The target is a PadR family transcriptional regulator from a Clostridiaceae bacterium.

Target sequence: MNQTNPKSGTAEGMRDNFKKATVEMLILHLLSEKTMYVYQMIQDIEILSKGHYKVATLYPAIYRLQKFGYIEEHDKKVSEDNRLRRYYRITDAGHVYLKALKDDYNHLSKGVQSILKSHPQ

Starting antibody Fv, numbered sequentially along each chain: VH: EVQLVQSGAEVKKPGESLRISCKGSGYKFTSHKITWVRQMPGKGLEWMGRILPLISDINYSPSFQGHVTISADKSISTAYLQWSSLKASDTAMYYCARIDWHLGGAFDYWGQGTLVTVSS VL: DIQMTQSPSSLSASVGDRVTITCRASQSIISTFNWYQQKPGKAPKLLIYAASNLQSGVPSRFSGSGSGTDFTLTISSLQPEDFATYYCQQLDYFGLYTFGQGTKVEIK

All structures and binding effects described here are computed, not measured.

The first candidate carries heavy-chain I55K, replacing a CDR-H2 isoleucine that rests against H95, V96 and K99 on a target helix. Computed binding goes down sharply, and no reliable pose emerges. The lysine probably brings its charge too close to target K99 while giving up a hydrophobic fit. The starting design remains the parent sequence.

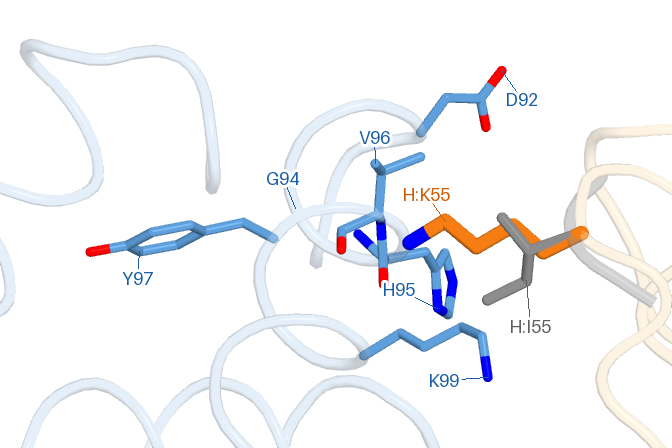
Heavy-chain I55K laid onto the parent's pose near target H95, V96 and K99, with the old side chain gray, the new one orange and target residues blue. Here and below, any dashes link polar atoms that lie close in one sampled model; the text counts only contacts that most of the models share.

Heavy-chain H102K changes a CDR-H3 histidine that lies against target H74 and hydrogen bonds to it. Computed binding holds about level, so the parent sequence stays. The lysine keeps the packing without the hydrogen bond, suggesting that this bond is dispensable. Elsewhere, heavy-chain I55 loses touch with target V96.

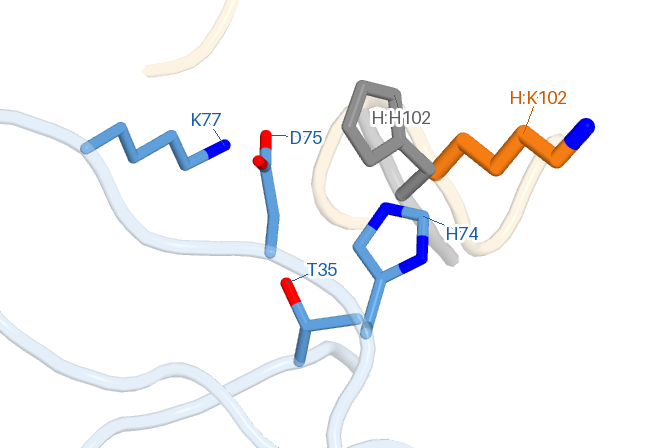
Heavy-chain H102K beside target T35, H74 and K77.

In CDR-H2, heavy-chain R50N removes an arginine that forms a salt bridge with target E33. Computed binding goes down steeply, and the substitution is discarded. The complex cannot be modelled with confidence, but a short, neutral asparagine presumably lacks the reach and charge to hold the glutamate.

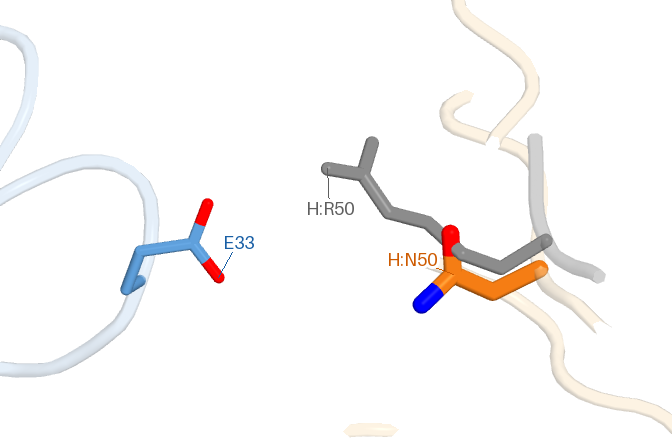
Heavy-chain R50N with target E33.

The next candidate pairs heavy-chain H102F, at the histidine bonded to target H74, with light-chain T32S, at a CDR-L1 threonine that only grazes target K34. Computed binding goes up, and this becomes the parent sequence. The phenylalanine sits against target T35 and H74, the serine makes no lasting contact, and light-chain Y93 gains packing on target E33 and M36. A hydrophobic ring may cover these loop residues better, though neither substitution can be credited alone.

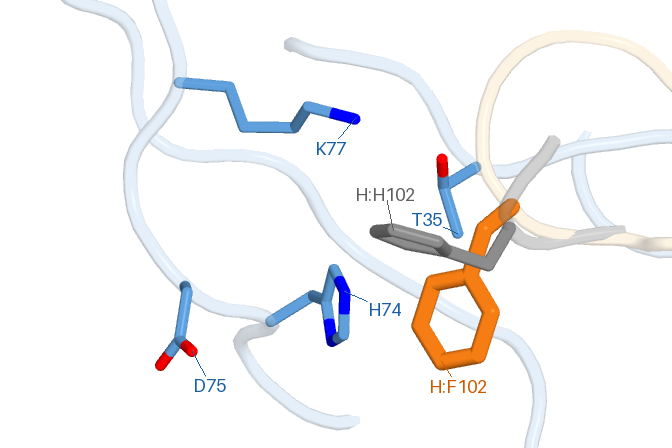
Heavy-chain H102F among target T35, H74 and K77.

Heavy-chain K28W and G105D come together. K28 in CDR-H1 makes a salt bridge with target D92, while G105 in CDR-H3 brushes target E33 and K34. Computed binding goes down a long way, leaving no trustworthy pose, and both are dropped. Tryptophan cannot make the salt bridge, and aspartate could crowd or repel E33, so either might be responsible.

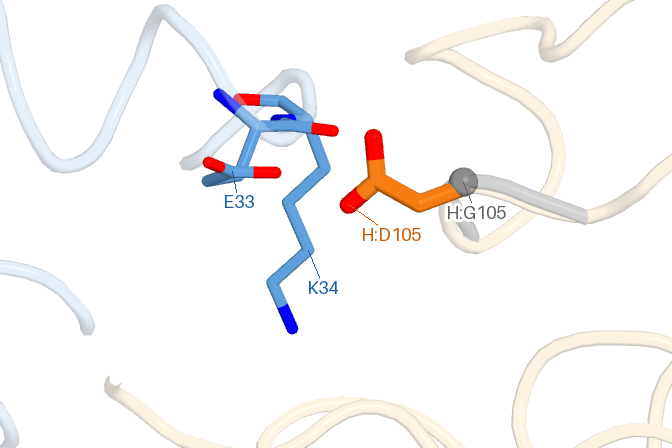
Heavy-chain G105D laid onto the parent's pose near target E33 and K34.

Light-chain Y93F takes the hydroxyl off a CDR-L3 tyrosine. That residue packs against target L30, E33, M36, D44 and L48, and hydrogen bonds to D44 and, through its backbone, to H29. Computed binding barely moves, and the parent sequence keeps tyrosine. Phenylalanine preserves everything except the D44 bond, so the ring appears to matter more than the hydroxyl.

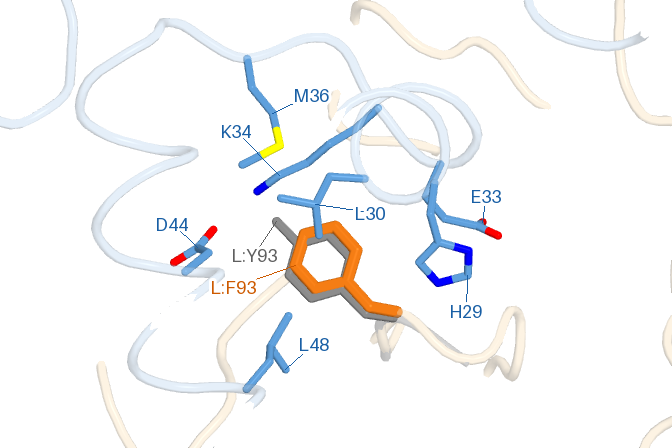
Light-chain Y93F surrounded by target H29, L30, E33, M36, D44 and L48.

Another candidate combines light-chain Y93T, at that same well-packed tyrosine, with heavy-chain G104D, at a CDR-H3 glycine that skims target K34. Computed binding goes down heavily, and neither is kept. No dependable pose is available to inspect. Threonine may be too small to fill the ring's place, or aspartate may disturb a loop that needs glycine.

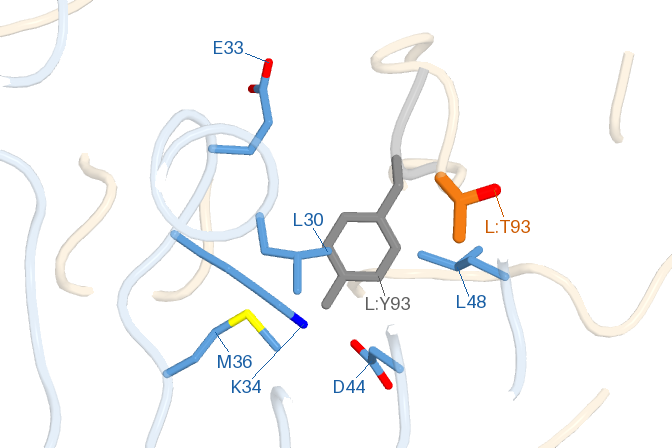
Light-chain Y93T with target L30, M36, D44 and L48.

Light-chain Y93H tries a different ring in that pocket, alongside heavy-chain L103R at a CDR-H3 leucine with no persistent target contact. The parent sequence stands, as computed binding goes down by a wide margin and the pose becomes uncertain. Smaller, more polar histidine may suit the leucines and methionine poorly, but the arginine could equally upset CDR-H3.

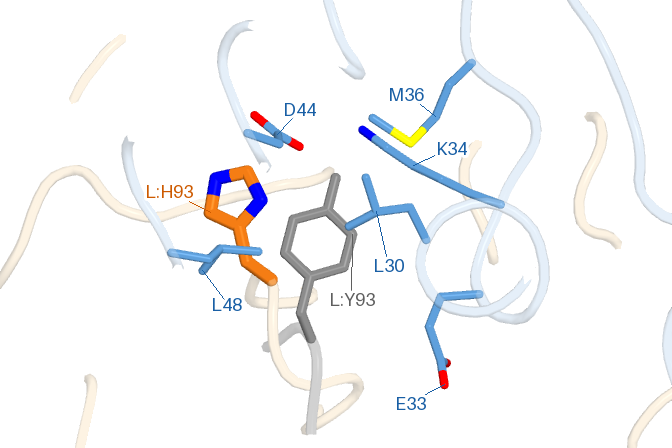
Light-chain Y93H facing target L30, M36, D44 and L48.

Light-chain S31N alters a CDR-L1 serine whose backbone hydrogen bonds to target K34. Computed binding goes down, so serine stays. Asparagine keeps that bond and adds another to K34, but light-chain Y93 loses its packing on target E33. The larger side chain may nudge its neighbours enough to outweigh the extra bond.

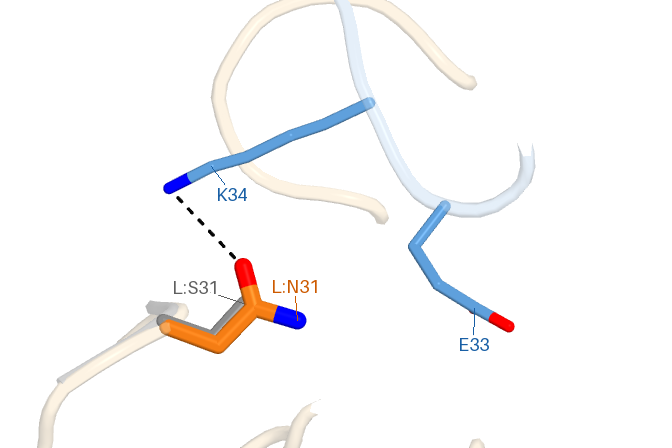
Light-chain S31N next to target E33 and K34.

Heavy-chain K33R lengthens a CDR-H1 lysine that hydrogen bonds to the backbone of target S32 and forms a salt bridge with E33. With this substitution computed binding goes up, and it enters the parent sequence. Arginine retains the S32 bond but loses the salt bridge, so the contacts do not explain the gain.

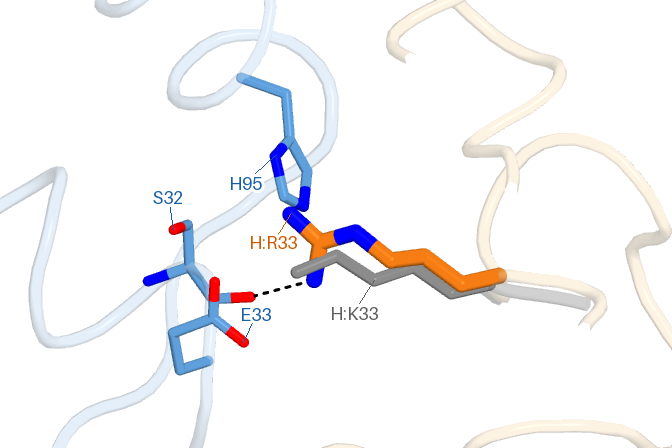
Heavy-chain K33R near target S32, E33 and H95.

In CDR-L1, light-chain I30T replaces an isoleucine that leans on I47 in a target helix. Computed binding goes down drastically, and the candidate is set aside. Threonine makes no stable contact, and light-chain Y93 loses its bond to target H29 and its packing on L30 and E33, although heavy-chain W101 picks up target H74. A hydrophobic side chain here seems to help seat the light chain.

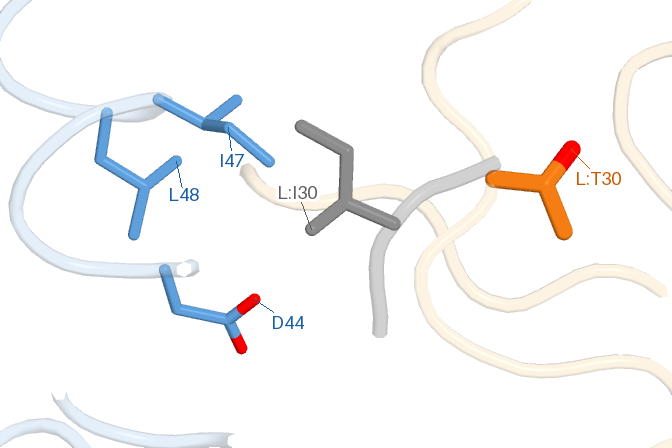
Light-chain I30T opposite target D44, I47 and L48.

Heavy-chain W101A trims a CDR-H3 tryptophan that touches target K34, T35 and R89 and shares a backbone-to-backbone hydrogen bond with T35. Computed binding goes up, giving a new parent sequence. Alanine keeps the backbone bond and the K34 contact, while heavy-chain F102 now reaches target R89 and makes a backbone hydrogen bond to K77. Removing the bulky ring may let the loop settle against the target's strands.

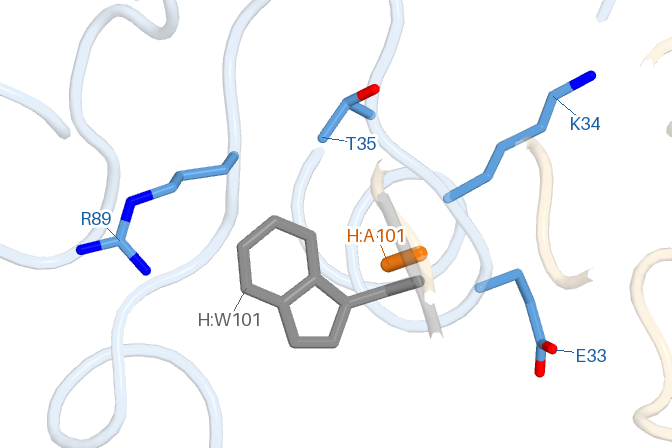
Heavy-chain W101A with target K34, T35 and R89.

Light-chain Y93F is tried on this parent sequence, where the tyrosine keeps its earlier contacts and also touches target K34. Computed binding is essentially unchanged, and tyrosine is retained. Phenylalanine again gives up only the D44 hydrogen bond, which seems to contribute little. Heavy-chain I55 also picks up packing on target H95.

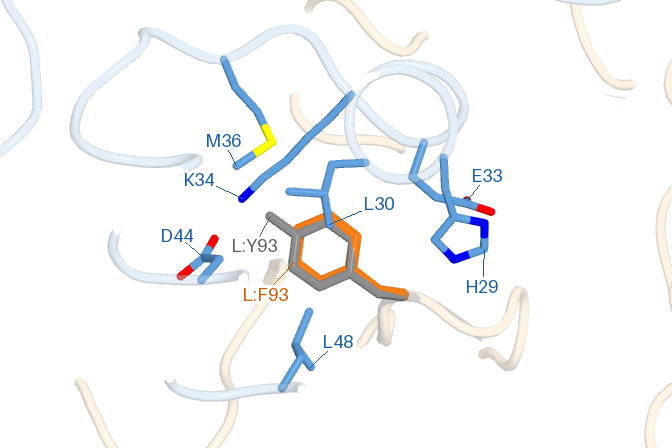
Light-chain Y93F among target L30, K34, M36, D44 and L48.

Light-chain I30V shortens the isoleucine resting on target I47. Computed binding stays where it was, and so does the parent sequence. Valine contacts target D44, I47 and L48. Since it is about the size of threonine, the contrast between them points to hydrophobic character as the requirement.

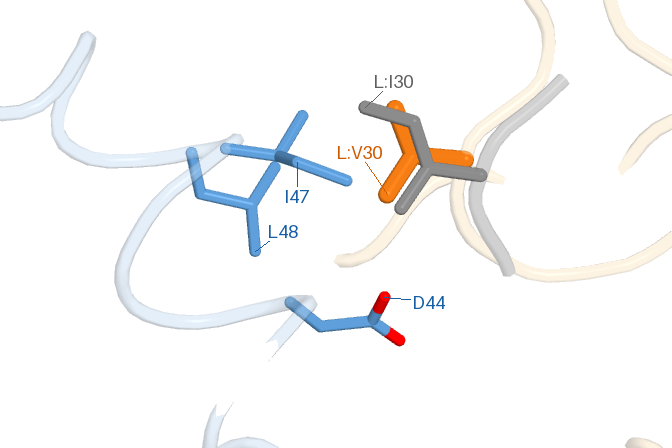
Light-chain I30V against target D44, I47 and L48.

Heavy-chain R50Q puts glutamine in place of the arginine paired with target E33. Computed binding goes down severely, and arginine stays. Glutamine does hydrogen bond to E33, and heavy-chain R33 takes up a salt bridge with it, while light-chain Y93 loses its E33 contact. Taken with the asparagine result, this suggests that a neutral amide cannot replace the charge at this position.

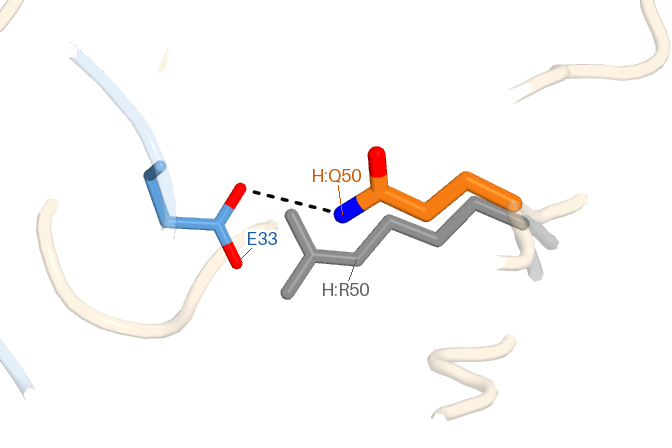
Heavy-chain R50Q with target E33.

Light-chain Y93F and F94V change the pocket tyrosine and its CDR-L3 neighbour, which has no consistent target contact. Computed binding comes out much the same, and the pair is not carried forward. F93 loses contact with target D44 but keeps the rest, and V94 stays off the target, which probably explains the tolerance.

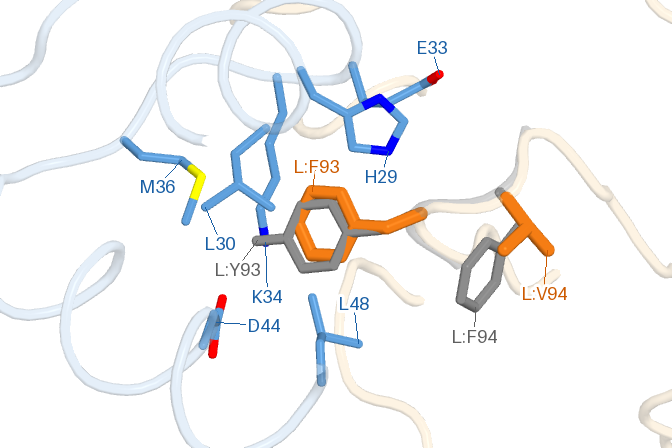
Light-chain Y93F and F94V with target L30, M36, D44 and L48.

Light-chain I29R, at a CDR-L1 isoleucine that does not regularly meet the target, is combined with light-chain Y93F in the pocket. Computed binding goes down, leaving the parent sequence in place. R29 finds no steady partner, F93 keeps its H29 bond but packs only on target D44 and L48, and light-chain I30 leaves target I47, though light-chain S31 gains a bond to K34. Because Y93F alone is neutral on this parent, the arginine is the likely cause, perhaps by distorting CDR-L1.

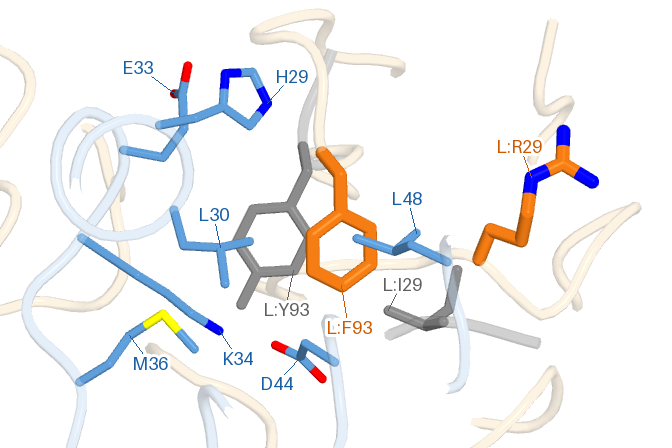
Light-chain Y93F and I29R with target H29, D44 and L48.

The best design overall carries heavy-chain K33R, W101A and H102F with light-chain T32S. Its computed binding is far above the starting design's, and its interface is predicted with confidence.

Final sequence: VH: EVQLVQSGAEVKKPGESLRISCKGSGYKFTSHRITWVRQMPGKGLEWMGRILPLISDINYSPSFQGHVTISADKSISTAYLQWSSLKASDTAMYYCARIDAFLGGAFDYWGQGTLVTVSS VL: DIQMTQSPSSLSASVGDRVTITCRASQSIISSFNWYQQKPGKAPKLLIYAASNLQSGVPSRFSGSGSGTDFTLTISSLQPEDFATYYCQQLDYFGLYTFGQGTKVEIK

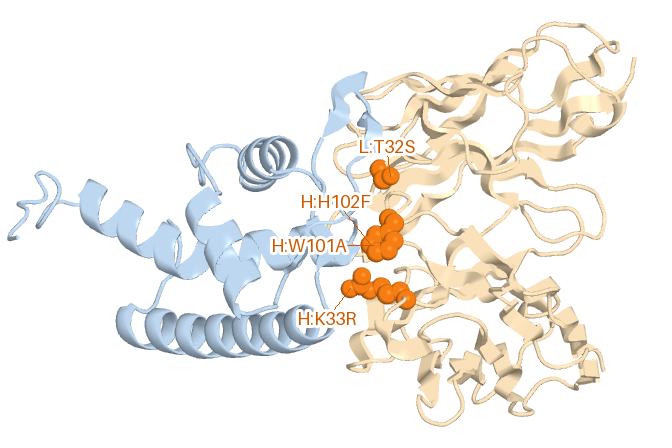
The final complex, with the target pale blue, the binder pale orange and side chains that differ from the start as orange spheres.

For this target, the predictions favor arginine at heavy-chain 50 to pair with target E33, and arginine over lysine at heavy-chain 33 beside target S32. They favor hydrophobic side chains on the helices: isoleucine at heavy-chain 55 near target K99, isoleucine or valine at light-chain 30 on target I47, and tyrosine or phenylalanine at light-chain 93 among target L30, M36 and L48. Along the target's K34–T35 loop, backbone hydrogen bonds from small residues do well, namely alanine at heavy-chain 101 and serine at light-chain 31. Phenylalanine at heavy-chain 102 fits against target H74, though it is only tested as part of a pair. Heavy-chain K28, S31 and L54 meet target D92, and L52 meets H95, but their individual importance is untested.

The predictions disfavor neutral amides at heavy-chain 50, lysine at heavy-chain 55, threonine at light-chain 30, asparagine at light-chain 31 and probably arginine at light-chain 29. Charged residues at heavy-chain 103 to 105, tryptophan at heavy-chain 28, and threonine or histidine at light-chain 93 also warrant caution, although these appear only in double substitutions.